# Fitting a small binder to holo-[acyl-carrier-protein] synthase

How do you grip a protein surface where a few greasy side chains sit among charged and polar ones? Covering the hydrocarbon releases water, but any polar group buried along the way needs a new partner. That is the problem posed by this site on bacterial holo-[acyl-carrier-protein] synthase.

Here is our target: MIIGIGNDIFEVTRMKRELERDGESLKRQLFTPREIVYCESKRYPERHFAARFAAKEALLKALSTGLTTEMSWHEVEIQNKQNGQPFFMLSGKILETANRLGANKLFLSLSHTEEWASANVILES

And here is our starting binder, 63 residues long: QKKNPFGGPSPDNRPWTKREAKEFLSEQAEYMAENDGTYTVEEAYEILLKDFKNFGAEIIPDQ

Predicted complex (target, then binder):
């Protein structure tokens, strides 16, 4: 049974501008080391950073929550299977929230162009 | 094999020199070990190196 759906769209040029302005501080606030390695390994890292941020926002929307003071962006990590398929690894309070809602399966799809990144999340019991 | 009328997937790789990759992965390994105390820097480096290779990064000789 589908118990949640979330969508988010994020501007790639905004991600590029904000990461350049704040240097490593913002990048490390929003993304884990494994996510940074993934994105920076790509030809256009900003597109992948934007898509990952959109994924985290889409997940929060699907959970019907915002980022509370007890939560960290690192509690949502996007990893990739060998075939390139993205998936969520959850921890901390965000994992607890997903478990409380009975979200036993999480589905994630990412896309981007040079200007926009998009993420779709479905939670299933 | 069907052709996509809008072209196939765009290339998503860029080349890395050995030095560039080692410096980058070492920096991220230090961050990973700091962020999660269950890893030594060396263990984190090996995890990130495996990830880096799995992502299809192209490594070229140093100049």
């Amino acid at each position: 049974m589908i118990i949640g759906i979330g969508n988010d769209i994020f501007e790639v040029t905004r991600m590029k501008r904000e990461l350049e302005r704040d240097g490593e501080s913002l990048k490390r606030q929003l993304f884990t080391p494994r996510e940074i390695v993934y994105c920076e390994s790509k030809r256009y890292p900003e597109r992948h950073f934007a898509a990952r941020f959109a994924a985290k926002e889409a997940l929060l929307k699907a959970l019907s929550t915002g980022l509370t003071t007890e939560m960290s962006w690192h509690e949502v990590e996007i990893q990739n299977k060998q075939n390139g398929q993205p998936f969520f690894m959850l921890s901390g309070k965000i994992l607890e929230t997903a478990n409380r809602l009975g979200a036993n399966k999480l589905f994630l799809s990412l896309s981007h162009t040079e200007e926009w990144a998009s993420a779709n999340v479905i939670l299933e019991s | 094999q069907k052709k996509n009328p809008f072209g196939g997937p765009s290339p998503d790789n860029r080349p890395w020199t050995k030095r560039e990759a080692k410096e980058f992965l070492s920096e991220q390994a230090e961050y990973m070990a700091e962020n999660d105390g269950t890893y030594t820097v060396e263990e984190a480096y090996e995890i990130l190196l495996k990830d880096f290779k799995n992502f299809g990064a192209e490594i070229i000789p140093d100049q």

No experiment stands behind these structures or binding outcomes; all are predictions. Each variant is made from the best design so far, the incumbent, and its changes carry forward only if it takes the incumbent's place. Residues are the binder's unless I assign them to the target.

## 1. L25D/F55V

The L25D/F55V variant is predicted to lose much of its affinity. L25 in the first helix and F55 in the second both cover target V37, and the variant has no reliable bound structure. Putting a carboxylate against valine while shrinking an aromatic neighbour plausibly spoils that hydrophobic seal.

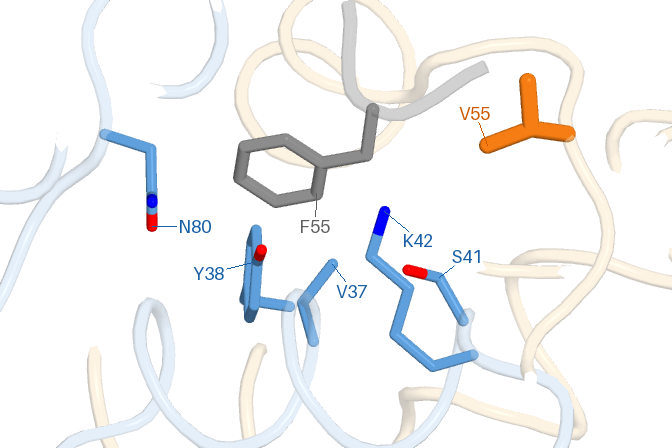
F55V on the earlier pose near target V37 and Y38, with the old side chain gray, the new orange and target residues blue. Here and below, any dashes link polar atoms that lie close in one sampled model; the discussion ignores those that don't recur across predictions.

## 2. Q28L/Y31I/N35D

We would expect Q28L/Y31I/N35D to bind far more weakly than the incumbent. On the first helix, Y31 hydrogen-bonds to target H74 and the backbone of target R28 and F31, which an isoleucine side chain cannot do. N35's bond to target H74 also goes, and the binder docks differently, with L28 and I31 against target F107.

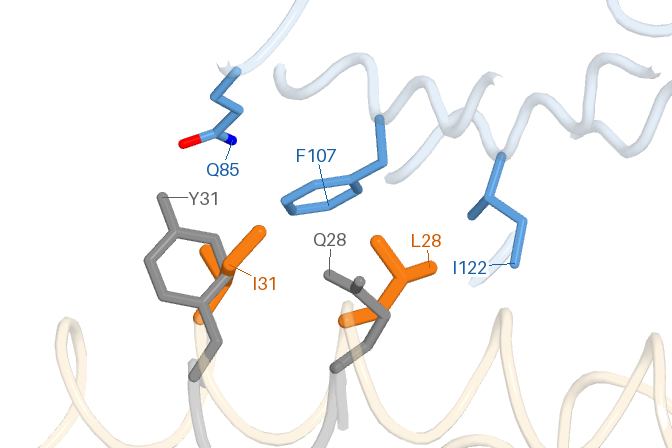
Y31I/Q28L near target Q85, F107 and I122, with the old binder on the new pose.

## 3. P11D/F52M

Now P11D/F52M. The predicted hold on the target: tighter, so we have a new incumbent. M52 only grazes target V37 and S41, where phenylalanine rested, and loop residue D11 has no steady partner. The benefit may be indirect: although F55 loses its backbone bond to target K42, N13 gains a bond to that residue and F6 settles against target G84 and Q85.

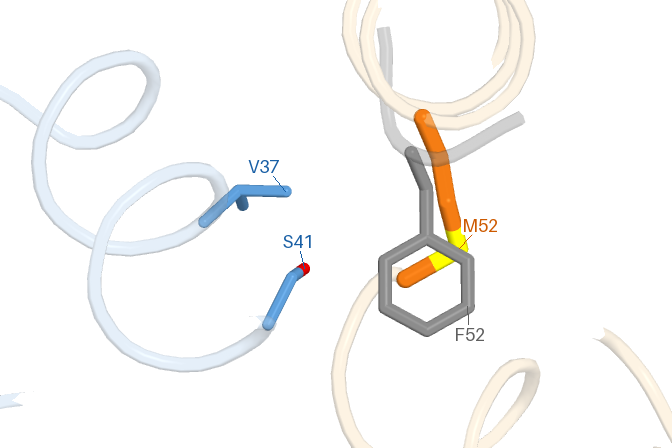
F52M beside target V37 and S41.

## 4. G8D/P9D/W16F/F24H

G8D/P9D/W16F/F24H likely disfavors complex formation strongly. No convincing complex emerges. F24, on the first helix, covers target I36, V37 and E40, and the more polar histidine may suit that patch poorly. The three loop changes could contribute too.

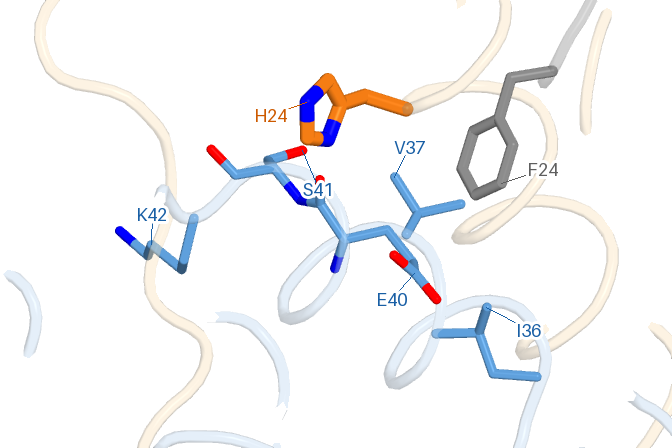
F24H on the earlier pose, near target I36, V37 and E40.

## 5. R14K/Q28Y/D51Y/F55M

The R14K/Q28Y/D51Y/F55M variant is predicted to lose considerable affinity. Both tyrosines find hydrogen bonds, but D51's salt bridge to target R34 goes, as does the backbone pairing of R14 with target S41. E27 also approaches the like-charged target E24. The new bonds apparently cannot cover those costs.

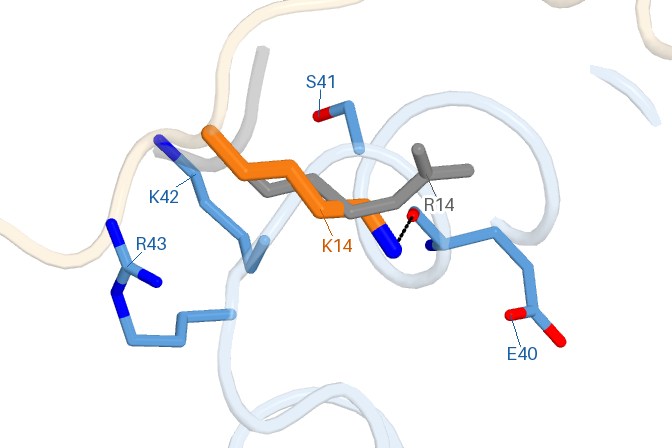
R14K beside target E40, S41, K42 and R43.

## 6. Y31F/I47A/L48M/F55K

We would expect Y31F/I47A/L48M/F55K to bind much more weakly. Y31F removes the hydroxyl that can bond to the backbone of target R28, while the other changes alter the second helix's cover over target R34, V37 and Y38. Without a trustworthy bound structure, we cannot tell which matters most.

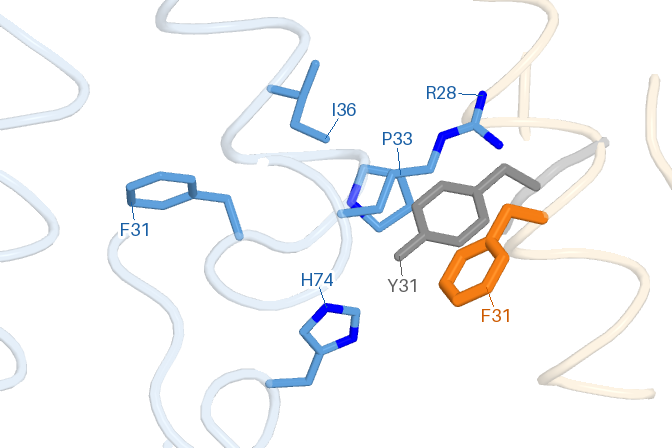
Y31F on the earlier pose, near target R28, F31, P33 and H74.

## 7. D12Y/R14S/D51E

Next, D12Y/R14S/D51E. The modelled hold: far looser, with no dependable placement. D12 and R14 fasten the loop to target R43 and S41, backbone to backbone, and their side chains may help set that geometry. E51 keeps the charge that pairs with target R34 but alters its reach.

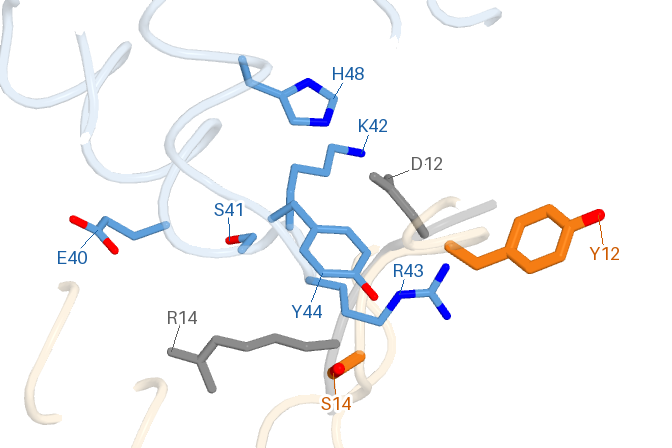
D12Y/R14S on the earlier pose, near target S41, K42, R43 and H48.

## 8. F6Y/W16F/N35L

F6Y/W16F/N35L likely favors complex formation, and becomes the incumbent. N35 has no steady partner by now, whereas L35 lies against target P33 and H74, and nearby Y31 regains its bond to the backbone of target F31. In the loop, Y6 stays on target G84 through P86, and F16 keeps target S41. Broader nonpolar cover is an attractive explanation, though nothing isolates the leucine.

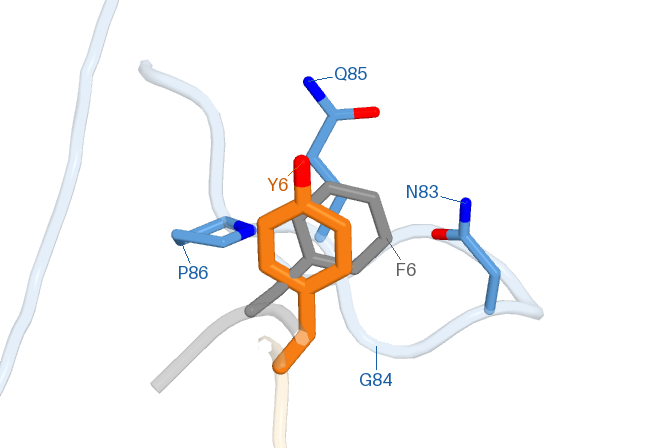
F6Y beside target N83, G84, Q85 and P86.

## 9. E27K/F55Y

The E27K/F55Y variant is predicted to lose affinity sharply. E27 brushes target R28, so lysine there could be repelled. F55Y adds a hydroxyl to the ring covering target V37 and Y38. The binder cannot be placed reliably, so either effect is conjecture.

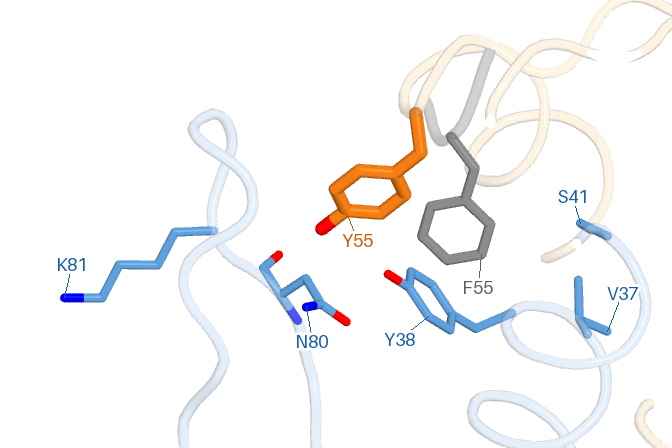
F55Y on the earlier pose, near target V37, Y38 and S41.

## 10. R14N/I47M

We would expect R14N/I47M to bind far more weakly. R14 holds target E40 through K42, while I47 merely skims target R34. Neither replacement keeps a partner, the binder shifts, and F16 leaves target S41. A lost loop anchor seems the likelier cause.

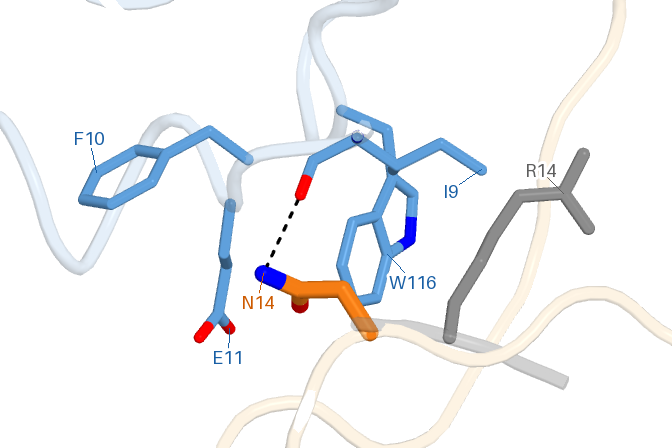
R14N near target I9, F10, E11 and W116, with the old binder on the new pose.

## 11. Q1S/D36Y/F55Y/A57V

Now Q1S/D36Y/F55Y/A57V. The predicted hold: tighter, and all these changes carry forward. Y36, on the first helix, lightly meets target T32, P33 and E77, and P9 gains contact with target Q82 and N83. S1 stays free and V57 grazes target S41. Y55 keeps target Y38, and its acceptance here casts suspicion on E27K in variant 9. These small differences single out no cause.

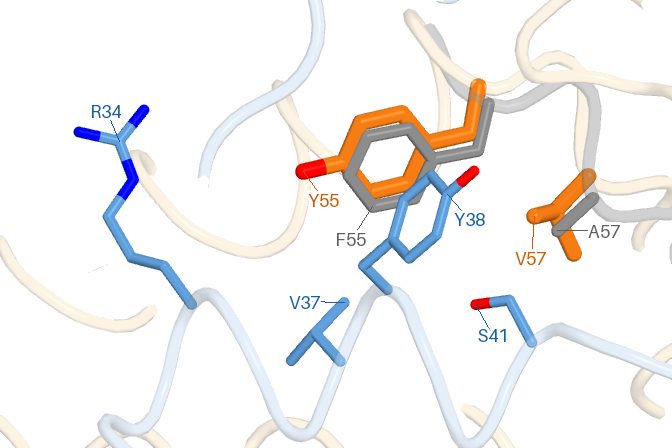
F55Y/A57V beside target R34, V37, Y38 and S41.

## 12. L25F/E27Q/Y31F/L48F

L25F/E27Q/Y31F/L48F likely disfavors complex formation heavily. The binder shifts, and none of the new residues holds the target. Both leucines sit against target V37, where rigid rings may not fit, and F31 lacks the hydroxyl for Y31's hydrogen bonds.

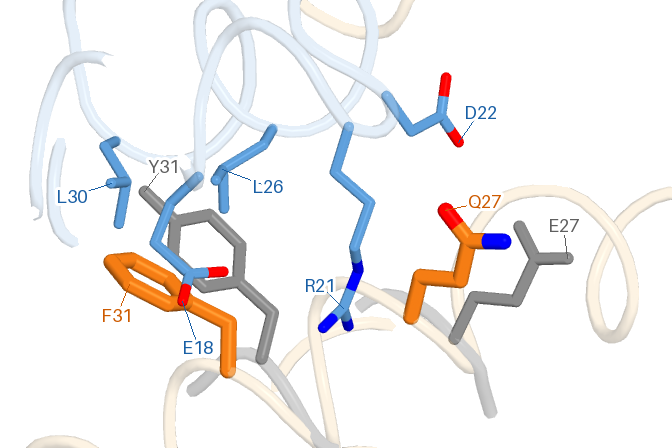
Y31F/E27Q near target E18, R21, D22, L26 and L30, with the old binder on the new pose.

## 13. D12E/F16W/L35Y/T38N

The D12E/F16W/L35Y/T38N variant is predicted to lose a great deal of affinity. Y35 gains a hydrogen bond to target H74, but the binder moves and E12 loses D12's backbone bond and salt bridge to target R43. W16 and N38 have no steady partners. Keeping the charge at position 12 is not enough to keep its contacts here.

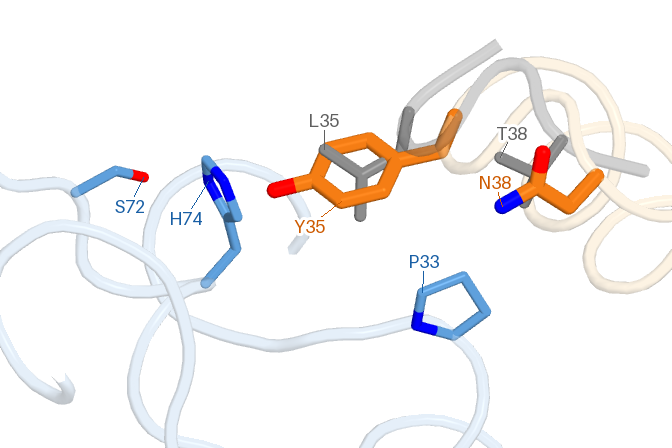
L35Y/T38N near target P33, S72 and H74.

## 14. Y6Q/F16Y/N54Q/Y55R

We would expect Y6Q/F16Y/N54Q/Y55R to bind about as tightly as the incumbent, which stays. Q6 lets go of target G84 through P86, but Y16 bonds to the backbone of target E40, and R55 still lies against target Y38. Gains may offset losses, or the lost contacts may be worth little.

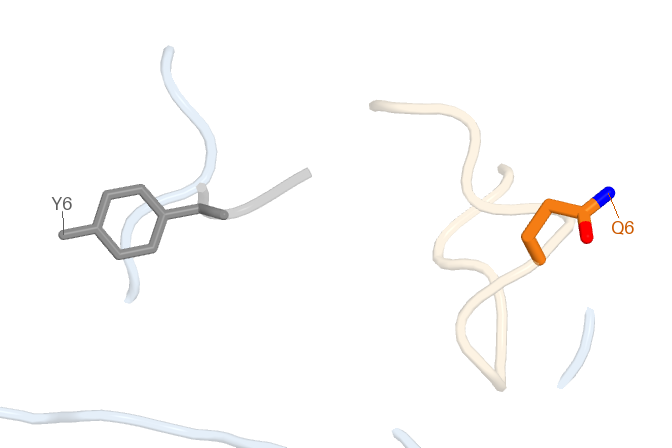
Y6Q with the old binder on the new pose and no target residue close enough to draw.

## 15. Y6L/Q28D/M52V

Next, Y6L/Q28D/M52V. The computed hold: much looser. Q28 lies over target I36 and V37; in the shifted complex, D28 leaves the former and brings a negative charge near target E40. V52 scarcely reaches target V37, and L6 is disengaged. Repulsion and thinner packing are both plausible causes.

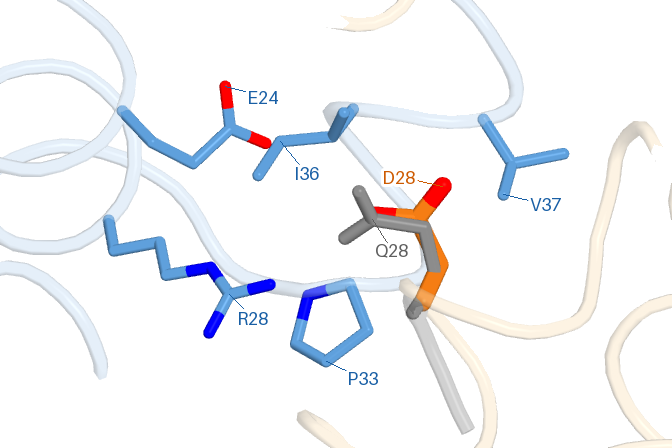
Q28D near target R28, P33, I36 and V37.

## 16. Y6F/L35N/Y36D

Y6F/L35N/Y36D likely disfavors complex formation strongly. No credible docking remains. The helix changes put small polar groups where larger side chains meet target P33. Yet all three residues occur in the starting design, which does dock, so the surrounding sequence presumably matters.

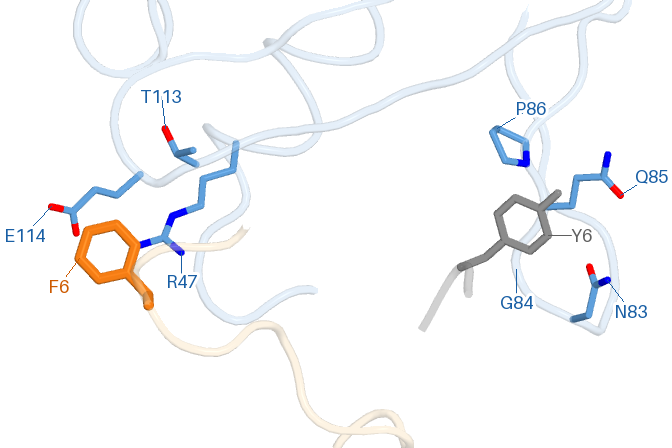
Y6F on the earlier pose, near target G84, Q85 and P86.

## 17. N4H/Y6L/V57I

The N4H/Y6L/V57I variant is predicted to roughly keep the incumbent's affinity, and is not adopted. H4 and L6 release target N83 through P86, while I57 settles on target S41 and I47 on target R34. The early loop again looks dispensable, which points toward Q28D or M52V in variant 15.

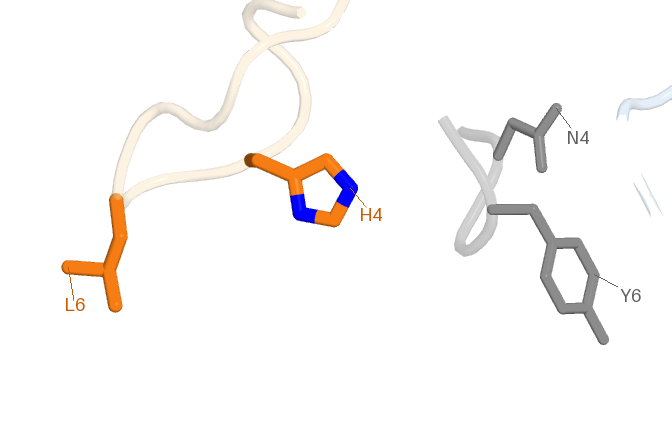
Y6L/N4H with the old binder on the new pose and no target residue close enough to draw.

## 18. R14W/Q28M

We would expect R14W/Q28M to bind far more weakly. M28 preserves contact with target I36 and V37. W14 keeps the backbone pairing with target S41 but loses the bond to target E40's backbone and the contact with target K42, and P9 comes away too. Arginine's flexible reach and hydrogen-bond donors may be what is missing.

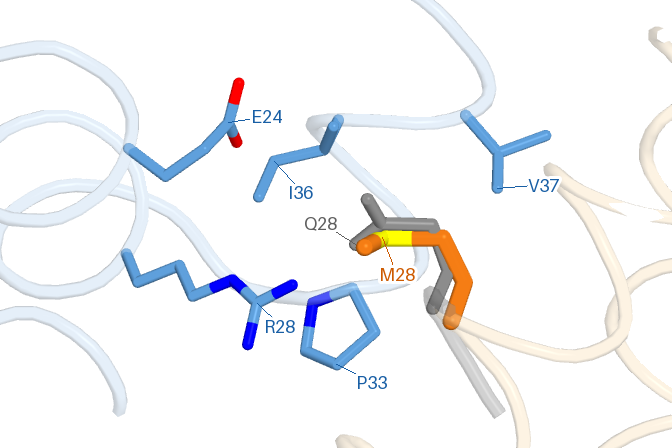
Q28M near target R28, P33, I36 and V37.

## What this target wants

The best design is variant 11, predicted to bind far better than the start: SKKNPYGGPSDDNRPFTKREAKEFLSEQAEYMAELYGTYTVEEAYEILLKDMKNYGVEIIPDQ

It carries Q1S/F6Y/P11D/W16F/N35L/D36Y/F52M/F55Y/A57V, and its interface is modelled with confidence.

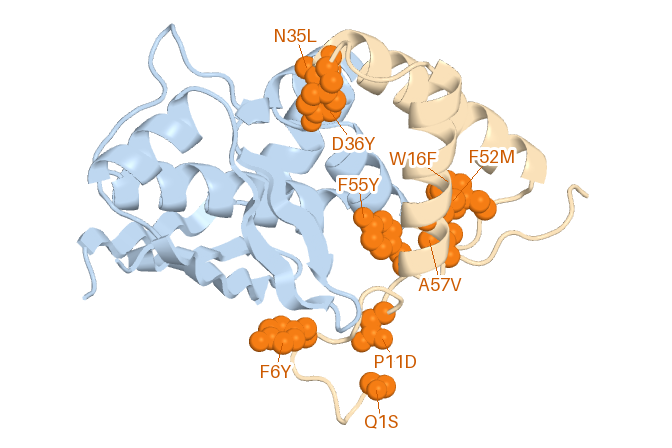
The whole complex, target pale blue and binder pale orange, with side chains that differ from the start as orange spheres.

Because changes always come in groups, our lessons are inferences. The predictions favor nonpolar cover over target P33, I36 and V37, supplied by F24, L25, M32, L35, L48 and M52, with neutral Q28 alongside. Around that patch they favor well-placed polar groups: Y31 bonding to target H74 and nearby backbone, D51 pairing with target R34, and D12 and R14 fastening the loop along target E40 through R43.

There is more freedom at positions 4 and 6. Position 16 accommodates different aromatic rings, and position 55 can meet target Y38 with a ring or an arginine.

The predictions argue against carboxylates at 25 or 28, a positive charge at 27, and bulky rings in place of L25 and L48. They also favor leaving R14 and Y31 alone, since every variant that replaces either is predicted to bind far more weakly.